The target is Peptidase E from Pseudomonadota: MRLYLSSYRLGSHKDRVLELLQGGRRAAIIENALDYIPDEARRKYQATVYDPKGEFSNLGIAAESLDLKHYFGDPDGLETTLDKFDLVWVLGGNSFLLRRAMKQSGFDHVIARLLRDDAIVYGGFSAGAVVMAPTLKGIDLMDDPEQLAADYDPEIVWEGLGIVDFSIVPHYRSDHSERETAENAVRFFEQSAMPFRAISDGEVIVVKDGTITLLPISALSSQVSEN

The starting binder is a nanobody, numbered sequentially along its chain: QVQLQESGGGLVQAGGSLRLSCAASGRNFRISLMAWFRQTPGKEREFVAAIIWREGVPLYADSVKGRLTISRGNAKNTVSLQMNVLKPDDTAVYYCAAPASSLPSGDLYWGQGTQVTVSS

Co-folded model of the target and the binder:
């Protein structure tokens, strides 16, 4: 099992993605956490705010978009497509919207099997990291659980993927708009005695072969920046 | 449900300025994004600008870049569109929009629109 779970974008440890890939060069970009954004605005977001394809190209990784909506009701087709990739990179946005996309496409079951077989690396940030927990309980303090988009099932999915056994609070004490809601989530997890890990922007949780490592902000990194 | 109300439209000479505002109201409404679209007679609505609410990130169509500024307003649940160096081609009905929690036929809540007329 190989995971790269970041607070914000690639964070300050992008070379560790290459180590996890072990020579793999193809990435699928999953943007479904952003499906609440209208198409024209979303194209401008990709062009002017965050370009993950360009970011991975600088690392020698060929990245292409994988829209889980195309696989709603078609988990076998999704599994066949995922066999082409060495990495999935799952973007931030609304965690509950992303989790619905993962359920409706069967991604949640497919990725769990591929990770258990060590067939792929899972990378994600913010919402893309958060969904790996056993539950999204408490994350409703940061993200609207009722957020929907066209073709999405309205039922809230509270269960996480359960790939890790702790909740993740991104943007903790960071120069980020969700800094206050991250504090609220941490207080909830503490009061509820739920296992969790809070990470600041630039930090990454790496999971490899059952070992969980927190990578603090790198002093040499120039990649922790806001656009 | 959710109501969006635009204001600030009107008649202005080319090169002039206008400031549009949109207020969102409704029970249990949590803003994720607010956007402006515009429509001229006989054409489809076109995207003008949006702001991703929590991040405060503005997004603009190429046709308005550098002339229009979207921002969160001073009042709760309000967005503003500052429009500068207006051209006759900016004449349109301007609509405020926000994402909906609705099923397949309704992607956005829409305001009633406000007319902007730029005279040459």
């Amino acid at each position: 099992m190989r995971l790269y779970l970041s607070s914000y974008r690639l964070g300050s440890h992008k070379d560790r993605v290459l180590e996890l890939l072990q020579g793999g060069r193809r990435a699928a970009i999953i943007e479904n956490a952003l499906d609440y954004i209208p198409d024209e605005a979303r194209r401008k977001y990709q062009a002017t705010v965050y370009d993950p394809k360009g970011e991975f190209s600088n690392l020698g990784i060929a990245a292409e978009s994988l829209d889980l909506k195309h696989y709603f009701g078609d988990p076998d087709g999704l599994e066949t497509t995922l066999d082409k990739f060495d990495l999935v990179w799952v973007l931030g946005g609304n965690s509950f919207l992303l989790r619905r996309a993962m359920k409706q496409s069967g991604f949640d079951h497919v990725i769990a099997r591929l990770l258990r077989d060590d067939a792929i690396v899972y990378g994600g940030f913010s919402a893309g990291a958060v969904v790996m927990a056993p539950t999204l309980k408490g994350i409703d303090l940061m993200d609207d659980p009722e957020q929907l988009a066209a073709d999405y099932d309205p039922e809230i999915v509270w269960e996480g993927l359960g790939i890790v056994d702790f909740s993740i609070v991104p943007h903790y004490r960071s120069d980020h708009s969700e800094r206050e809601t991250a504090e609220n989530a941490v207080r909830f997890f503490e009061q509820s005695a739920m296992p969790f890990r809070a990470i600041s922007d630039g930090e990454v949780i790496v999971v490899k072969d059952g070992t969980i490592t927190l990578l603090p902000i790198s002093a040499l990194s120039s990649q922790v920046s806001e656009n | 449900q959710v109501q969006l109300q635009e204001s600030g439209g009107g008649l202005v000479q080319a090169g002039g300025s206008l400031r549009l505002s949109c207020a969102a109201s409704g029970r249990n409404f949590r803003i994720s994004l607010m956007a402006w679209f515009r429509q001229t007679p006989g054409k489809e609505r076109e995207f003008v600008a949006a702001i991703i609410w929590r991040e405060g990130v503005p997004l603009y169509a190429d046709s308005v870049k550098g002339r229009l500024t979207i921002s969160r307003g001073n009042a709760k649940n309000t967005v503003s569109l500052q429009m500068n160096v207006l051209k006759p081609d900016d004449t349109a009905v301007y609509y405020c929009a926000a994402p909906a929690s609705s099923l397949p036929s309704g992607d956005l809540y829409w305001g009633q629109g406000t007319q902007v007329t730029v005279s040459s």

All structures and outcomes here are computed predictions, with no confirmation by experiment.

## Val57 and Leu108

The binder's Val57 rests against target Val49, and its Leu108 against target Pro38. Is a mutant with Val57 to Phe and Leu108 to Tyr likely to gain or lose affinity?

It is predicted to lose a great deal. No reliable bound arrangement emerges, so there are no new contacts to inspect. One or both rings may be too bulky. The starting design remains our template.

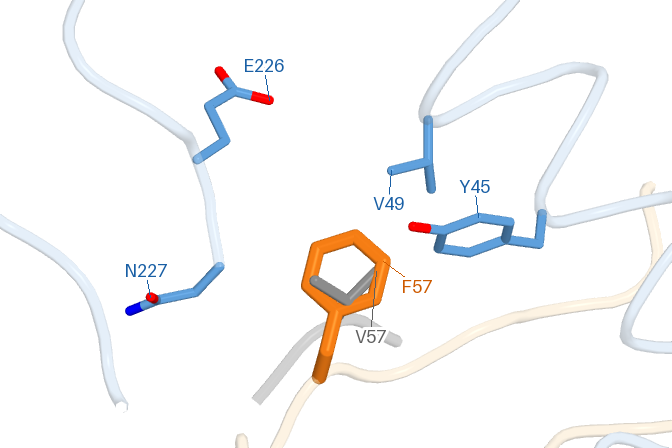
Val57 to Phe, with the old side chain gray, the new one orange, and target residues including Tyr45 and Val49 blue. These views use one predicted model apiece and draw its polar contacts as dashes; the discussion ignores those that don't recur across predictions.

## Arg54 and Gly106

Arg54 in CDR2 forms salt bridges with target Asp143 and Glu178 and hydrogen bonds with Met142 and Ser177, while binder Gly106 has no stable contact. If you try Arg54 to Lys with Gly106 to Thr, what do you anticipate?

Predicted binding improves, and this mutant becomes the template. Lys54 keeps both salt bridges and the Ser177 bond, but trades the backbone of target Met142 for that of Gly93. Thr106 finds no lasting partner, so a better fit for lysine is plausible, though neither mutation is tested alone.

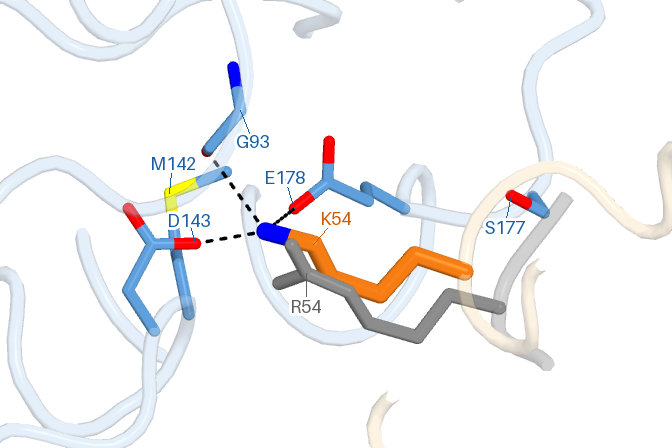
Arg54 to Lys, with target Gly93, Met142, Asp143, Ser177 and Glu178.

## Pro99 and Ser105

In CDR3, Pro99 lies against target Tyr36, and Ser105 has no regular partner. Briefly, what do Pro99 to Val and Ser105 to Arg do to binding?

They improve it in the prediction, and both join the template. Val99 touches target Tyr36 and Pro38. Arg105 meets target Leu148 and binds Glu146 through both charge and backbone, while binder Ser101 gains contacts with target Asp144 and Glu146. Positive charge probably suits this acidic loop, although the valine may contribute too.

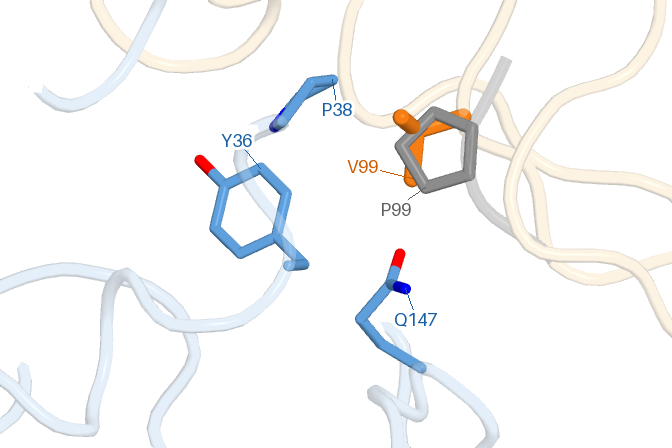
Pro99 to Val, with target Tyr36, Pro38 and Gln147.

## Ser32 and Leu59

Ser32 in CDR1 touches target Tyr36 and hydrogen-bonds to Gln147. Leu59 in CDR2 sits on the target helix at Ala41, Lys44 and Tyr45. Should Ser32 to Thr with Leu59 to Phe raise or lower affinity?

Predicted affinity falls sharply, so neither is kept. Both residues retain their partners, and Phe59 adds target Val49, but CDR3 loses packing against target Glu146 and Leu148. The extra bulk may disturb how the binder sits, though the contacts hardly explain so large a drop.

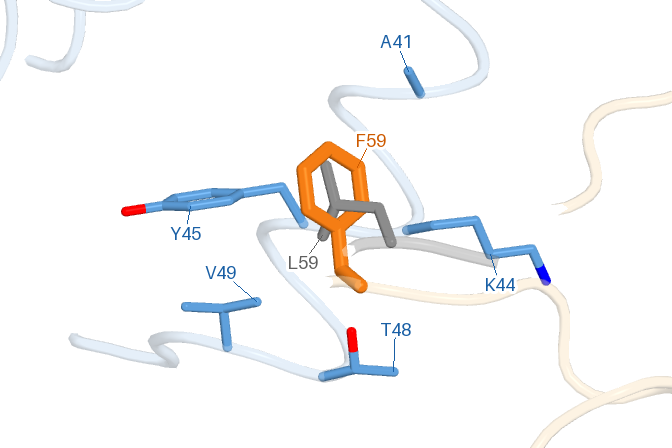
Leu59 to Phe, with target Ala41, Lys44, Tyr45, Thr48 and Val49.

## Lys54 and Ser101

Binder Lys54 pairs with target Asp143 and Glu178, and binder Ser101 hydrogen-bonds to target Asp144. What would you expect from Lys54 to Phe with Ser101 to Tyr?

Modelled binding declines steeply, and the template stands. Neither ring holds a contact, the binder shifts, and CDR1 loses packing against target Tyr36, Ile37 and Asp144. Large aromatics seem poor replacements for polar groups facing these carboxylates.

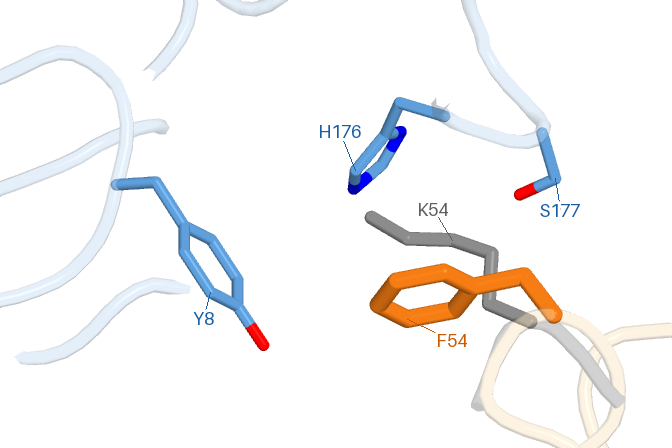
Lys54 to Phe, with the old binder overlaid on the new pose near target Tyr8, His176 and Ser177.

## Glu55 and Val57

Binder Glu55 only grazes target Tyr45 and Ser177, while binder Val57 leans on target Val49. How about Glu55 to Leu and Val57 to Ile?

They impair predicted binding and are dropped. Leu55 stays peripheral, and Ile57 still meets Val49. Elsewhere, CDR3 gains some contacts and loses others, including Ser101's hydrogen bond to target Asp144. This mixed exchange offers no clear cause.

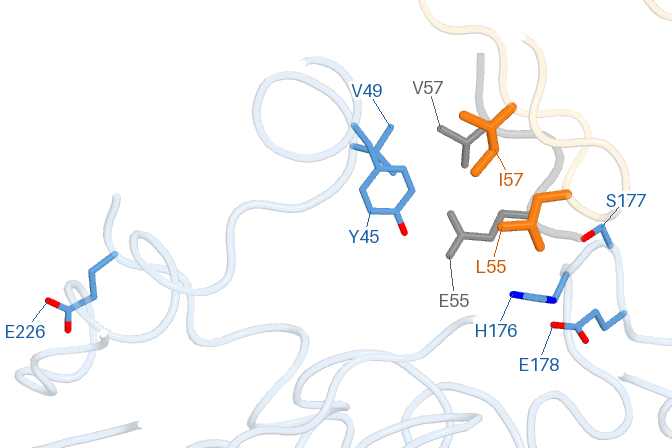
Glu55 to Leu and Val57 to Ile, with target Tyr45, Val49, His176, Ser177 and Glu178.

## Lys54 and Arg105

The binder's Lys54 bridges target Asp143 and Glu178, and its Arg105 pairs with target Glu146. Is affinity likely to rise or fall with Lys54 to Ser and Arg105 to Ser?

It is predicted to fall, so the template is unchanged. Ser54 keeps only its backbone hydrogen bond to target Ser177, and Ser105 loses touch. The missing salt bridges are the likely cause, though we cannot divide the cost between the positions.

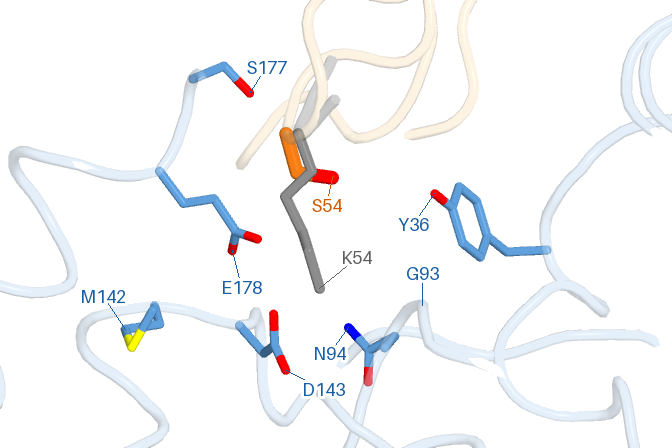
Lys54 to Ser, with target residues including Gly93, Asp143, Ser177 and Glu178.

## Ser101 and Pro104

Binder Ser101 hydrogen-bonds to target Asp144 and touches Glu146, while Pro104, also in CDR3, has no steady partner. If you try Ser101 to Asn with Pro104 to Arg, what follows?

Computed binding improves, and both enter the template. Asn101 hydrogen-bonds to target Asp144 and Gln147. Arg104 forms a salt bridge with target Glu155, lies against Pro154 and bonds through its backbone to Glu146. Binder Thr106 now engages target Leu148 as binder Arg105 leaves it, and binder Val99 lets go of target Tyr36. The amide and added charge probably extend the polar network together.

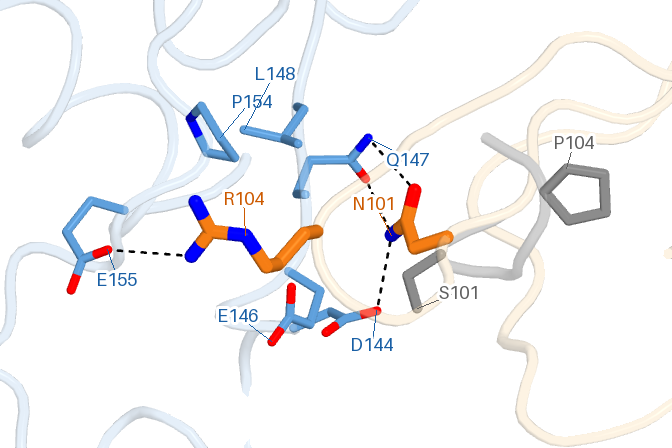
Ser101 to Asn and Pro104 to Arg, with target Asp144, Glu146, Gln147, Leu148, Pro154 and Glu155.

## Arg30 and Leu33

In CDR1, Arg30 makes a salt bridge with target Asp144, and Leu33 covers target Ile37 and Pro38. In brief, what do Arg30 to Ser and Leu33 to Pro do?

They severely impair predicted binding and are discarded. The model cannot place the binder with confidence. Serine removes a charge and proline may distort the backbone, so either could be responsible.

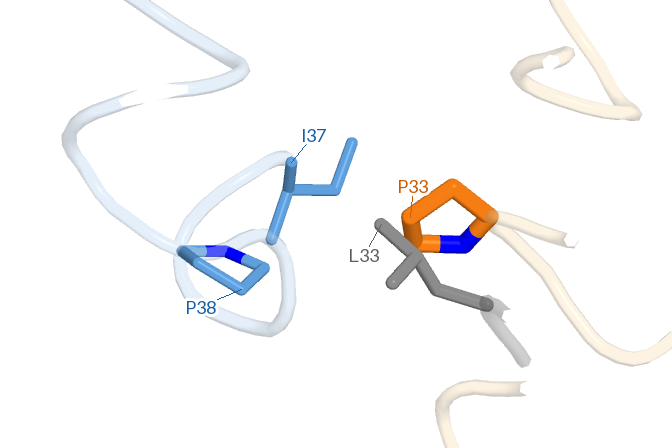
Leu33 to Pro, with target Ile37 and Pro38.

## Leu33 and Arg104

Binder Leu33 contacts target Ile37 and Pro38, and binder Arg104 holds target Glu146, Pro154 and Glu155. Does a mutant with Leu33 to Phe and Arg104 to Pro gain or lose affinity?

The prediction is a large loss, and the template stays. Phe33 adds target Ala41, but Pro104 has no stable contact, and binder Asn101 loses target Gln147. A weakened CDR3 network looks the likelier cause, though this pair alone cannot settle it.

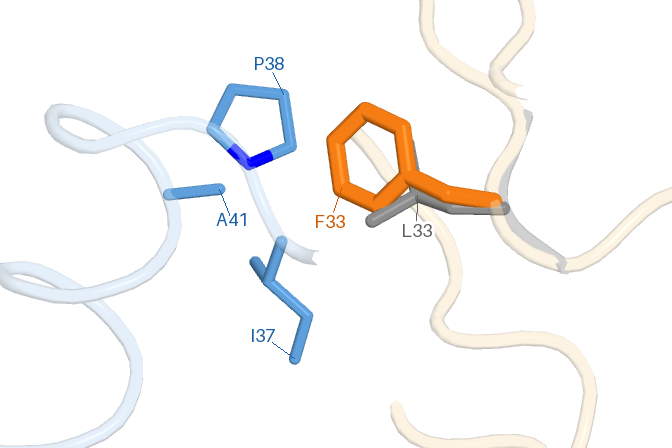
Leu33 to Phe, with target Ile37, Pro38 and Ala41.

## Gly56 and Val99

Binder Gly56 just brushes target Ser177, and binder Val99 rests on target Pro38. What do you anticipate from Gly56 to His with Val99 to Met?

Predicted binding is essentially unchanged, and neither is adopted. His56 settles against Ser177, and Met99 keeps the Pro38 contact. Both sites appear to have room for these larger residues, without evident benefit.

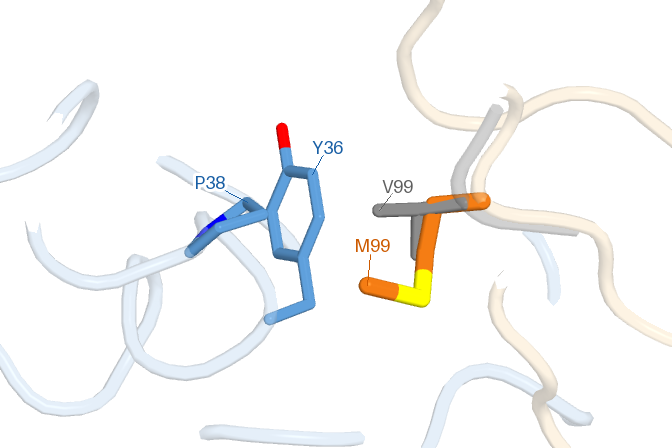
Val99 to Met, with target Tyr36 and Pro38.

## Gly56 and Leu103

The binder's Gly56 and Leu103 make only glancing contact with target Ser177 and Glu146, respectively. What happens to binding with Gly56 to Arg and Leu103 to Asn?

It is predicted to suffer badly, so both are left behind. Arg56 meets Ser177, Asn103 has no regular contact, and binder Asn101 and Arg104 lose, respectively, packing against target Asp144 and a backbone bond to Glu146. Leu103 may help shape CDR3, but a penalty from Arg56 remains possible.

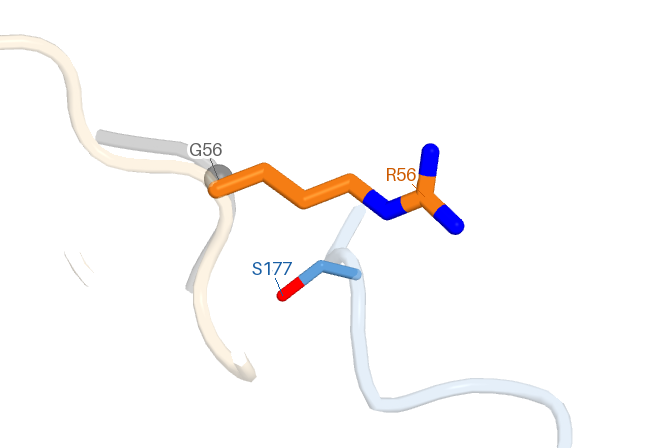
Gly56 to Arg, with target Ser177.

## Leu33 and Ser102

Binder Leu33 lies on target Ile37 and Pro38, while binder Ser102 skims target Glu146. Will Leu33 to Phe with Ser102 to Arg gain or lose affinity?

Likely neither: predicted affinity holds, and we keep the template. Phe33 again adds target Ala41, and Arg102 scarcely reaches Glu146, suggesting that charge needs a well-placed partner to help. Since Phe33 is tolerated here, its earlier pairing probably suffers from Arg104 to Pro.

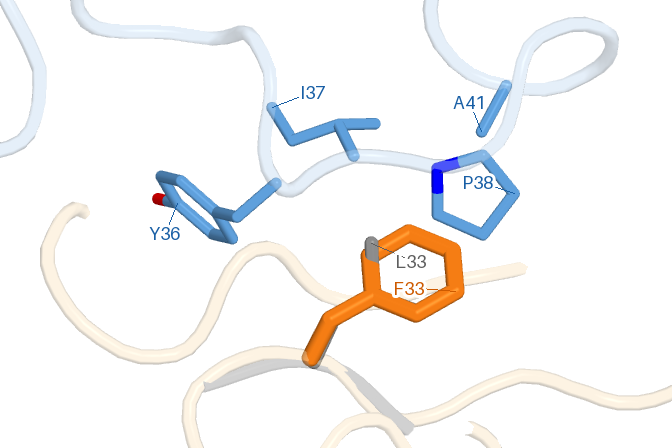
Leu33 to Phe, with target Tyr36, Ile37, Pro38 and Ala41.

## Ser102 and Arg104

Binder Ser102 lightly touches target Glu146, and binder Arg104 engages target Glu146, Pro154 and Glu155. What would you expect from Ser102 to Asn with Arg104 to Ala?

Computed binding declines sharply, and neither is retained. Asn102 has no lasting contact, and Ala104 only grazes target Leu148 and Pro154. Binder Arg30 gains a salt bridge with target Glu146, apparently too little compensation. Suspicion again falls on losing Arg104, although it never changes alone.

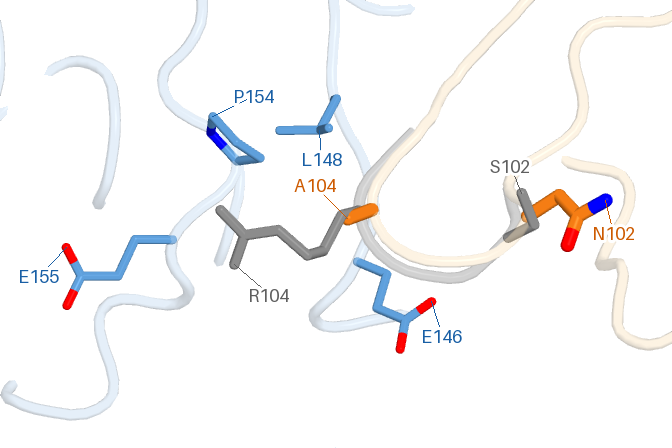
Arg104 to Ala and Ser102 to Asn, with target Glu146, Leu148, Pro154 and Glu155.

## What the predictions favor

The best design carries Arg54 to Lys, Pro99 to Val, Ser101 to Asn, Pro104 to Arg, Ser105 to Arg and Gly106 to Thr. It has a confidently modelled interface and is predicted to bind far better than the start.

Its sequence is: QVQLQESGGGLVQAGGSLRLSCAASGRNFRISLMAWFRQTPGKEREFVAAIIWKEGVPLYADSVKGRLTISRGNAKNTVSLQMNVLKPDDTAVYYCAAVANSLRRTDLYWGQGTQVTVSS

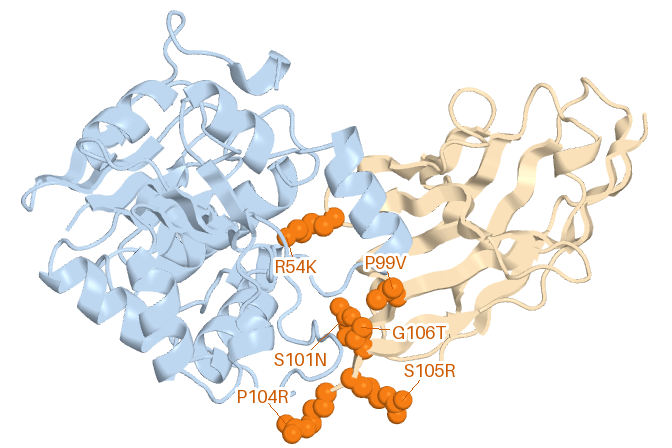
The final complex, with the target pale blue, the binder pale orange, and side chains that differ from the start as orange spheres.

The predictions favor well-placed positive charges against the target's acidic loops: binder Lys54 at Asp143 and Glu178, Arg104 at Glu155, and Arg30 at Asp144. Compact polar binder residues add hydrogen bonds, with Ser32 and Asn101 at target Gln147 and Thr106 at the backbone of target Leu148.

Along the target stretch from Tyr36 to Val49, they favor hydrophobic side chains at binder positions 33, 47, 52, 57, 59 and 99, with binder Asp62 pairing with target Lys44. Phe33 and Met99 appear tolerated.

They disfavor mutants that strip charge from binder positions 30, 54 or 104, put proline at 33, bring aromatic rings to 54, 57, 59, 101 or 108, or combine Arg56 with Asn103. Because the mutations come in pairs, each single-position preference remains an inference.